# A helical minibinder against a nuclear transport factor 2-like protein from Haliotis

The binder covers a largely helical surface of the Haliotis nuclear transport factor 2-like protein, running from the N-terminus along the first helix to a neighbouring helical segment and the edge of a sheet. The starting design has 83 residues and meets this surface mainly with its second and third helices.

Target sequence: MGEMEQCKVIAHQFVQNYYETLDKIGLRQNLTHVYTDETQMMYEGQLYTGKQAVMEKLMILPGNMARMCSAVDALIIENGYLLVNIMGQQKVDQDPPLGFVHSFVLAQKESRIFIAKEIFRLVLHDL

Starting binder sequence: SDEREERLKKAEKLAKEAAKKAKKEAKKLKESGASFSEILSAVVKIFNERKEKGKNSDFAHQLPWELLDALADLIDELYREFQ

The predicted pose of the binder on its target:
Amino acid sequence: MGEMEQCKVIAHQFVQNYYETLDKIGLRQNLTHVYTDETQMMYEGQLYTGKQAVMEKLMILPGNMARMCSAVDALIIENGYLLVNIMGQQKVDQDPPLGFVHSFVLAQKESRIFIAKEIFRLVLHDL
Amino acid sequence: SDEREERLKKAEKLAKEAAKKAKKEAKKLKESGASFSEILSAVVKIFNERKEKGKNSDFAHQLPWELLDALADLIDELYREFQ
């Protein structure tokens, strides 16, 4: 019971930090804190491996974003990793919002939380 | 750079201080019969207050990540101790 409660707490805090950092270009480079050379990110169907490749992709995304997370779910999975799944809406500047889904596999090593795996996709009409 | 390293050190120090304060509060709540869920809520509140306090500092961008790491460590410690 307490283990599930702590996983929900960590997931919500991670997600809040992540989007506060991602959504403003002037802050975005601080995401290097959570990526490693082994991280794999699938972004809109394209695979990026390692901190450098992931950050290069993220830095070309729009510079001013905002989002509302409709759901943040978390489960402890094999080896104590944390699966986090987010559904919500992303807004770029004054454009109409678009839905998104975002998944992370988080790990903790040497008192640091980092992203092992990540999947992001905008939700378009073809769902 | 030396400036980035100094900002990280300041953020780490504040995160450690937040964890120390939150651990003291968690122990008081445990002694008062609070549930683990209530203890977690109080701990998170302390960490969020420290994040807010540091938002205008030169380490404001490092602090949320250092706080998250410290929070995760503390919660794991409390779960093990307060079984």

All structures and effects on binding described here come from a computational model, with no experimental measurement. Each variant is built from the best design so far, the incumbent, and compared with it. Replacements are always in the binder and come in pairs, so the causes offered are inferences.

## The aromatic patch and the sheet edge

The variant carrying R4V and W65Y comes out far behind the starting design in the prediction. Binder W65 lies against target F14, N17, Y18, H33 and V34 and hydrogen-bonds to T21. Tyrosine keeps N17, V34 and the T21 bond but loses the aromatic neighbours, and binder D69 loses its bond to target H33. Since R4 on helix 1 only grazes the target, the smaller ring at 65 is the likelier cause.

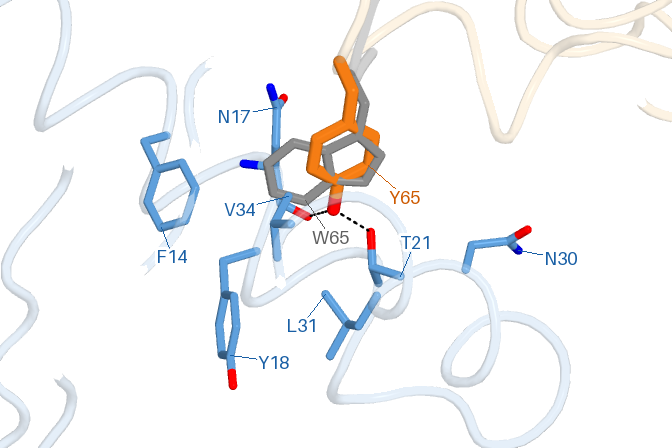
W65Y beside target F14, N17, Y18, T21 and V34, with the old side chain in gray, the new one in orange and target residues in blue. Each close-up shows one of several predicted models, with close polar atoms joined by dashes; the text counts only contacts that most of the models share.

With E66Q and D73Y, the design holds level in silico. Position 66 hardly reaches target H33 as either residue. Binder D73 hydrogen-bonds to target Q108 and S111, whereas tyrosine only rests against S111. These bonds at the sheet edge seem dispensable, perhaps because water can replace them. The incumbent is unchanged.

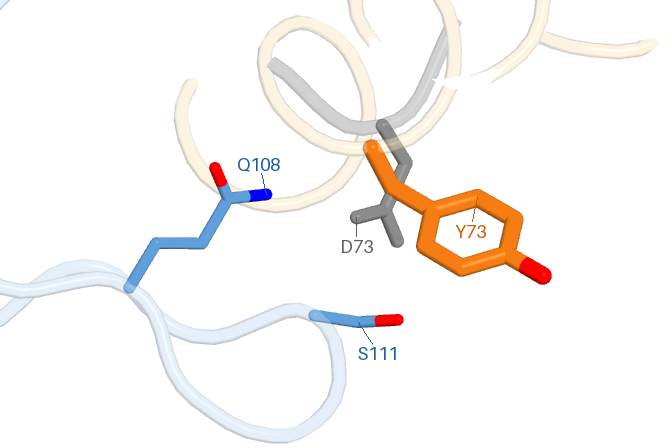
D73Y with target Q108 and S111.

D69N together with Y79R also draws even in the prediction and is not retained. Binder N69 keeps the aspartate's contact with target R112 and its hydrogen bond to the I113 backbone, but not the bond to H33. Binder E66 gains a salt bridge to target R112. At the far end of helix 3, R79 gives up target G2 and Q6 for a salt bridge with E3, so losses and gains may cancel.

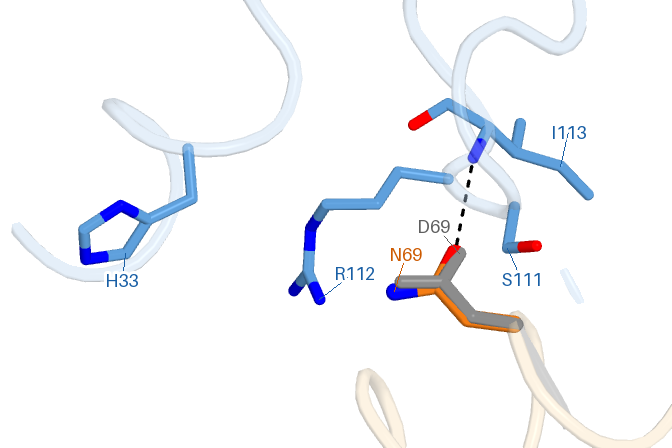
D69N with target H33, S111, R112 and I113.

## The target's N-terminal end

Combining S37N with Y79F makes no appreciable difference in silico, and the starting design stays. On helix 2, N37 makes fuller contact with target E5 than serine does. Binder F79 covers target G2, E3 and Q6 just as tyrosine does, suggesting that the hydroxyl adds little.

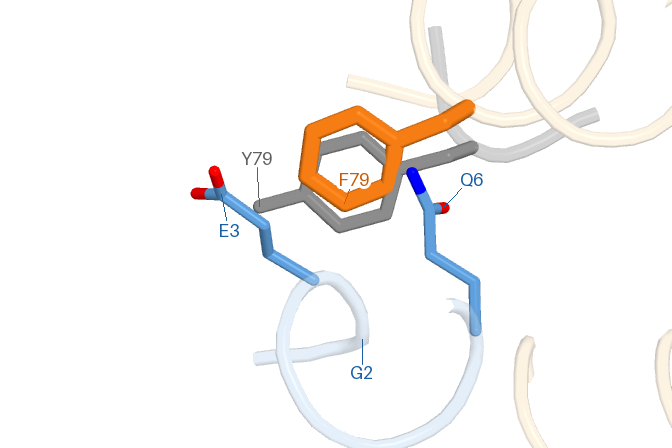
Y79F with target G2, E3 and Q6.

The pair L40Y and Y79V underperforms in silico. Binder L40 on helix 2 lies against target E5, and tyrosine extends that contact to Q6. Valine at 79, however, loses G2 and E3 and only brushes Q6. A short, branched side chain probably cannot span this gap, although the added bulk at 40 may also cost something.

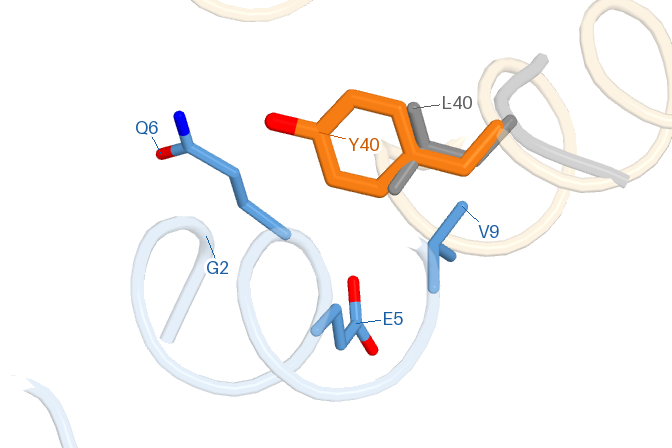
L40Y with target G2, E5, Q6 and V9.

## The middle of the target's first helix

A variant with E66D and L71Y falls far behind in the prediction. Position 66 remains marginal to target H33, while Y71 adds target V9 to the I10 contact that leucine makes. The contacts do not explain the drop; a large ring with a polar tip may fit poorly against these aliphatic residues.

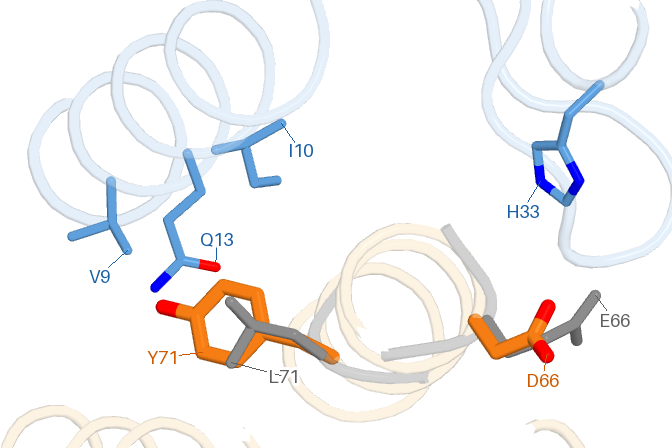
L71Y and E66D with target V9, I10, Q13 and H33.

L68I with D69R underperforms by a wide margin in silico. Binder L68 sits among target Q13, F14 and I113, and isoleucine, branched nearer the backbone, loses I113. Binder R69 forfeits the hydrogen bonds to target H33 and the I113 backbone and brings a positive charge close to R112. Binder W65 also loses target T21 and H33. Charge repulsion and altered packing could both be disturbing this region.

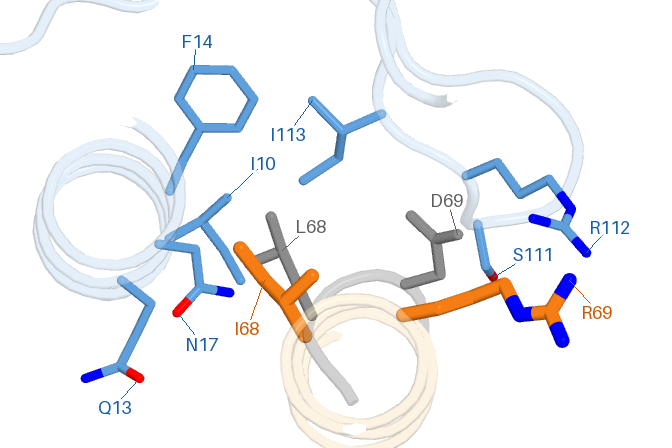
L68I and D69R with target Q13, F14, S111, R112 and I113.

## The rim and the adjoining helical face

The prediction for N48L plus H61T is on a par with the incumbent, which remains the starting design. Position 48 on helix 2 only skims target Q13, whether polar or hydrophobic. On helix 3, threonine preserves the histidine's contact with target L27, so an imidazole does not appear necessary there.

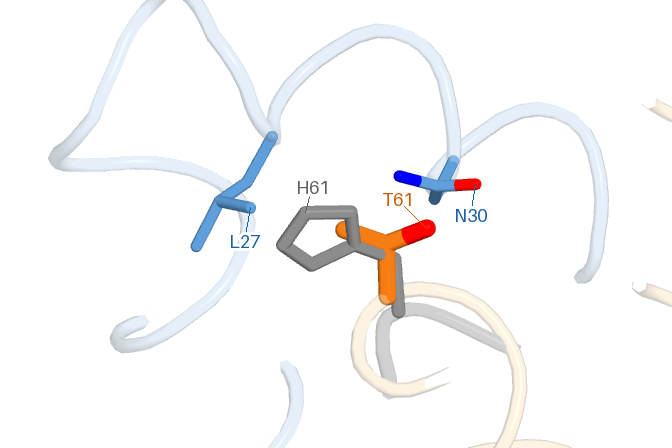
H61T with target L27 and N30.

Q62E and I75F together come out ahead in the prediction. Position 62 stays at the fringe of target N30. Binder I75 reaches only target Q6, whereas F75 lies across Q6, V9 and I10 and adds a backbone hydrogen bond with Q6. Although binder A72 loses target I10, the ring's broader cover of a hydrophobic surface plausibly explains the gain. Both replacements carry forward in the new incumbent.

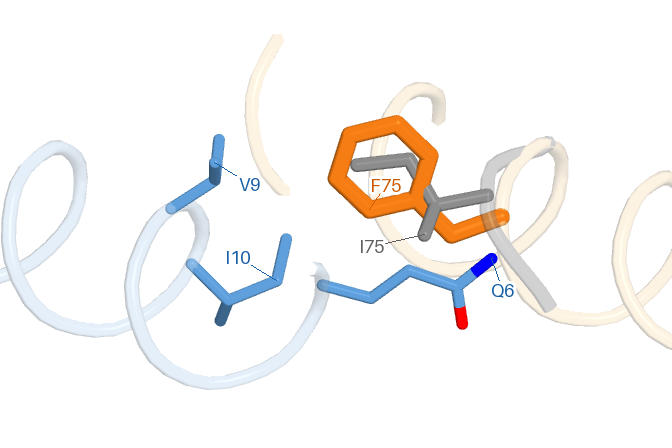
I75F with target Q6, V9 and I10.

## The polar groups around the aromatic patch

Introducing H61N and W65Q leaves the design far behind the new incumbent in the prediction. Binder N61 has only glancing contact with target L27 and N30. Binder Q65 bonds to the target's I113 backbone but abandons the whole tryptophan site, and the bond from binder D69 to target H33 disappears. A polar link apparently cannot make up for the surface that an indole buries.

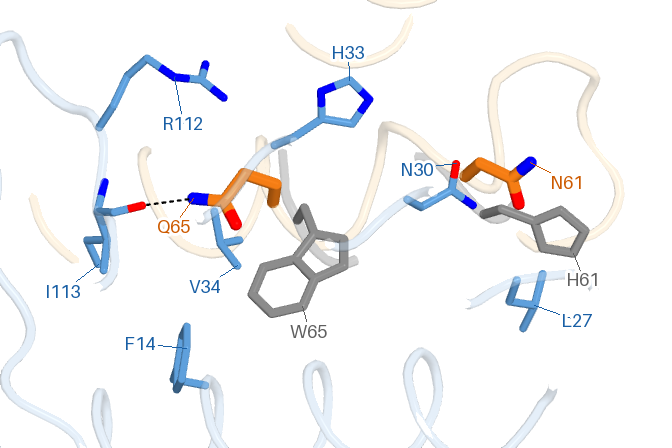
W65Q and H61N with target F14, L27, N30, H33, V34 and I113.

The K51H and D69S variant underperforms in silico. Binder K51 on helix 2 forms a salt bridge with target E20, which the shorter, mostly uncharged histidine scarcely reaches. Binder S69 hydrogen-bonds to target R112 and the S111 backbone instead of H33 and the I113 backbone. Either the lost charge pair or the shifted bonding could be responsible.

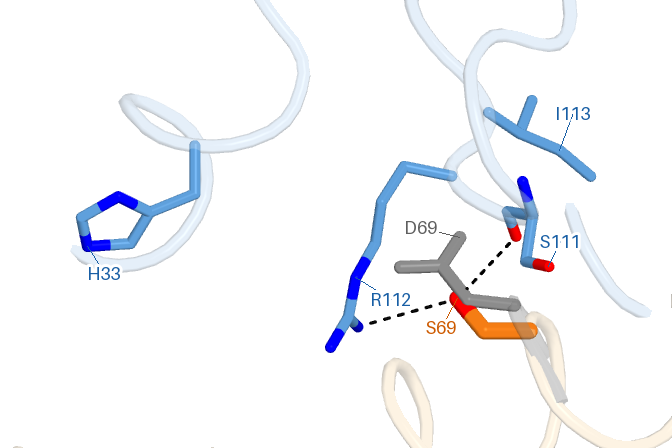
D69S with target H33, S111, R112 and I113.

F36L paired with D69N outperforms the incumbent in silico. On helix 2, leucine keeps the phenylalanine's contact with target G2 and exchanges Q6 for E5. Binder N69 retains the I113 backbone bond and rests against target S111 and R112. It releases target H33, which now hydrogen-bonds to binder R4, while binder W65 shifts from target H33 to L31. D69N was part of a level variant earlier, so the gain may depend on L36 or on the changed background. Both replacements join the incumbent.

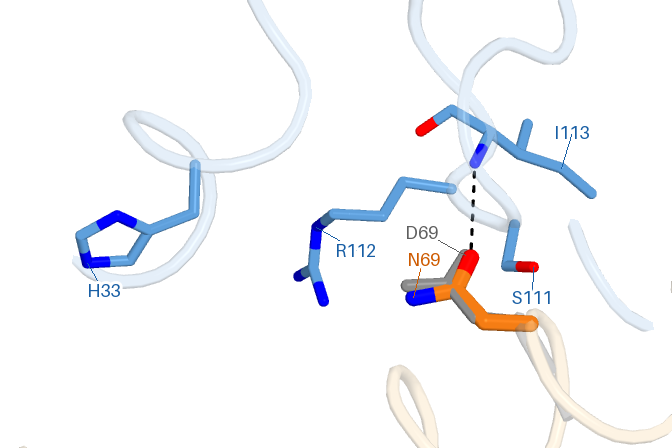
D69N with target H33, S111, R112 and I113.

With K51Q and P64Y, the design comes out far behind in the prediction. Binder Q51 loses both the salt bridge to target E20 and the hydrogen bond to N17. Binder Y64 keeps the backbone bond to target N17 but gains nothing for its bulk, and binder W65 loses target L31. Removing the lysine's charge is a plausible cause, as is replacing a proline that may shape this part of helix 3.

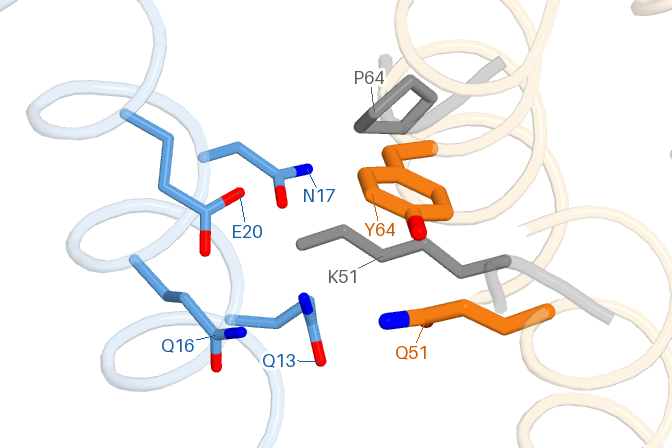
K51Q and P64Y with target Q13, Q16, N17 and E20.

## Along helix 3

L68A combined with F82W underperforms in silico. In the incumbent, binder L68 fits among target I10, Q13, F14 and I113, and alanine keeps only faint contacts, probably leaving a hydrophobic hollow unfilled. Near the binder's C-terminus, F82 just grazes target M1 and tryptophan finds no lasting partner, which points to position 68 as the likelier source.

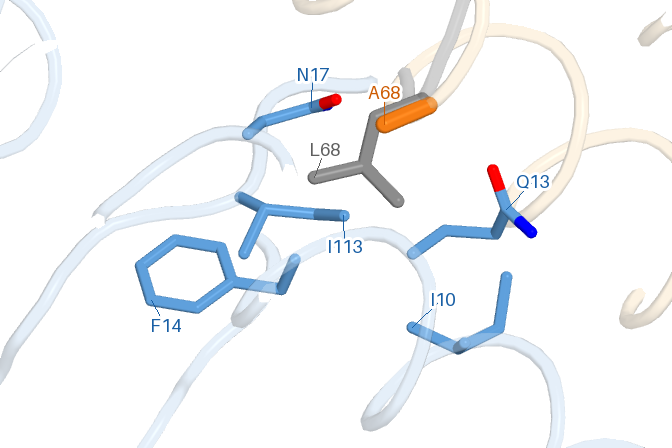
L68A with target I10, Q13, F14, N17 and I113.

The prediction places P64Q with Y79F behind the incumbent. Binder Q64 adds contact with target N17 and a hydrogen bond to T21, and F79 touches target G2 as well as E3, but binder W65 again loses target L31. Y79F appeared in a level variant before, so suspicion falls on the loss of proline, which may help position the neighbouring tryptophan.

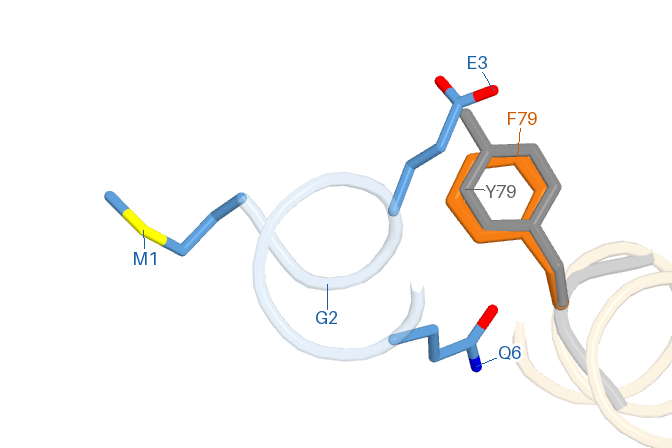
Y79F with target M1, G2, E3 and Q6.

L71Y and Y79I together underperform heavily in silico. Binder Y71 touches target V9 and I10 and hydrogen-bonds to Q6, while I79 loses hold of target E3. On helix 2, L36 and L40 lose target E5, and K51 loses its salt bridge to target E20. Both L71Y variants fare poorly, consistent with an oversized side chain that here displaces helix 2, although neither isolates it.

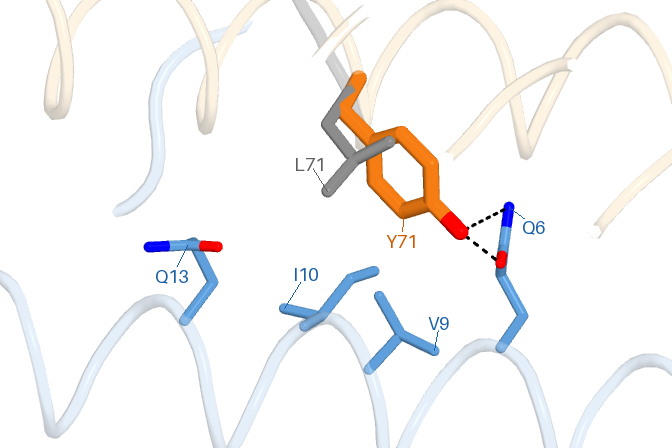
L71Y with target Q6, V9, I10 and Q13.

A variant bearing N48D and W65N ends up far behind in the prediction. Position 48 remains peripheral to target Q13. Binder N65 loses the tryptophan's packing and its bond to target T21, and only brushes H33, V34 and R112. As with tyrosine and glutamine, the smaller side chain probably leaves too much of the patch uncovered.

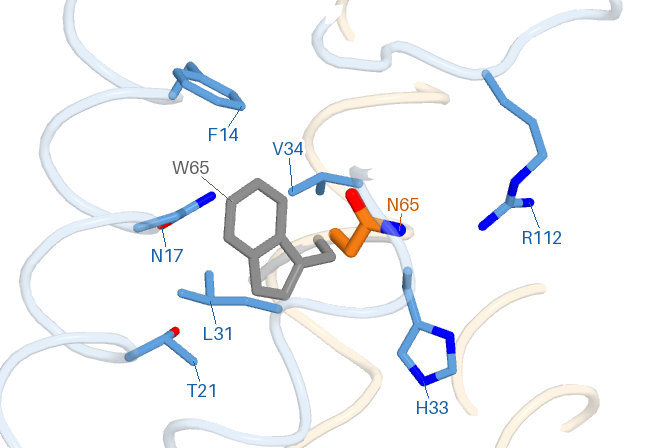
W65N with target F14, N17, T21, L31, H33 and V34.

## The resulting complex

The best design carries F36L, Q62E, D69N and I75F. It outperforms the starting design in silico, and its interface is modelled with confidence.

Final binder sequence: SDEREERLKKAEKLAKEAAKKAKKEAKKLKESGASLSEILSAVVKIFNERKEKGKNSDFAHELPWELLNALADLFDELYREFQ

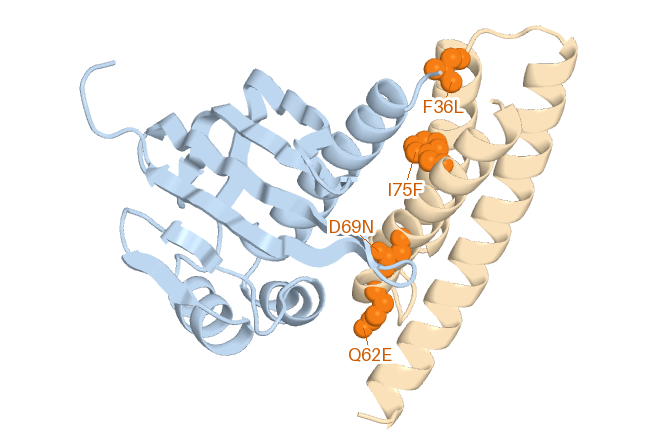
The whole final complex, with the target in pale blue, the binder in pale orange and side chains that differ from the start as orange spheres.

## What the target asks of a binder

The predictions favor a hydrophobic stripe along binder helix 3. Tryptophan at 65 has the strongest support, covering target F14, N17, Y18, L31 and V34 and bonding to T21. Leucine at 68 fills the space by target F14 and I113, leucine at 71 meets I10, and phenylalanine at 75 spans Q6, V9 and I10.

Around that stripe, they favor lysine at binder position 51 opposite target E20, proline at 64, and asparagine or aspartate at 69 to bond with the target's I113 backbone. Leucine at 36 accompanies a predicted gain near target G2 and E5. Position 79 accepts an aromatic ring or an arginine that reaches target E3, and positions 37, 48, 61 and 73 tolerate the replacements seen in level variants.

The predictions argue against smaller residues at binder position 65, alanine or isoleucine at 68, tyrosine at 71, valine or isoleucine at 79, and arginine at 69 beside target R112. They also discourage replacing K51 or P64. Each preference rests on paired replacements, and extra contacts alone do not reliably improve predicted binding.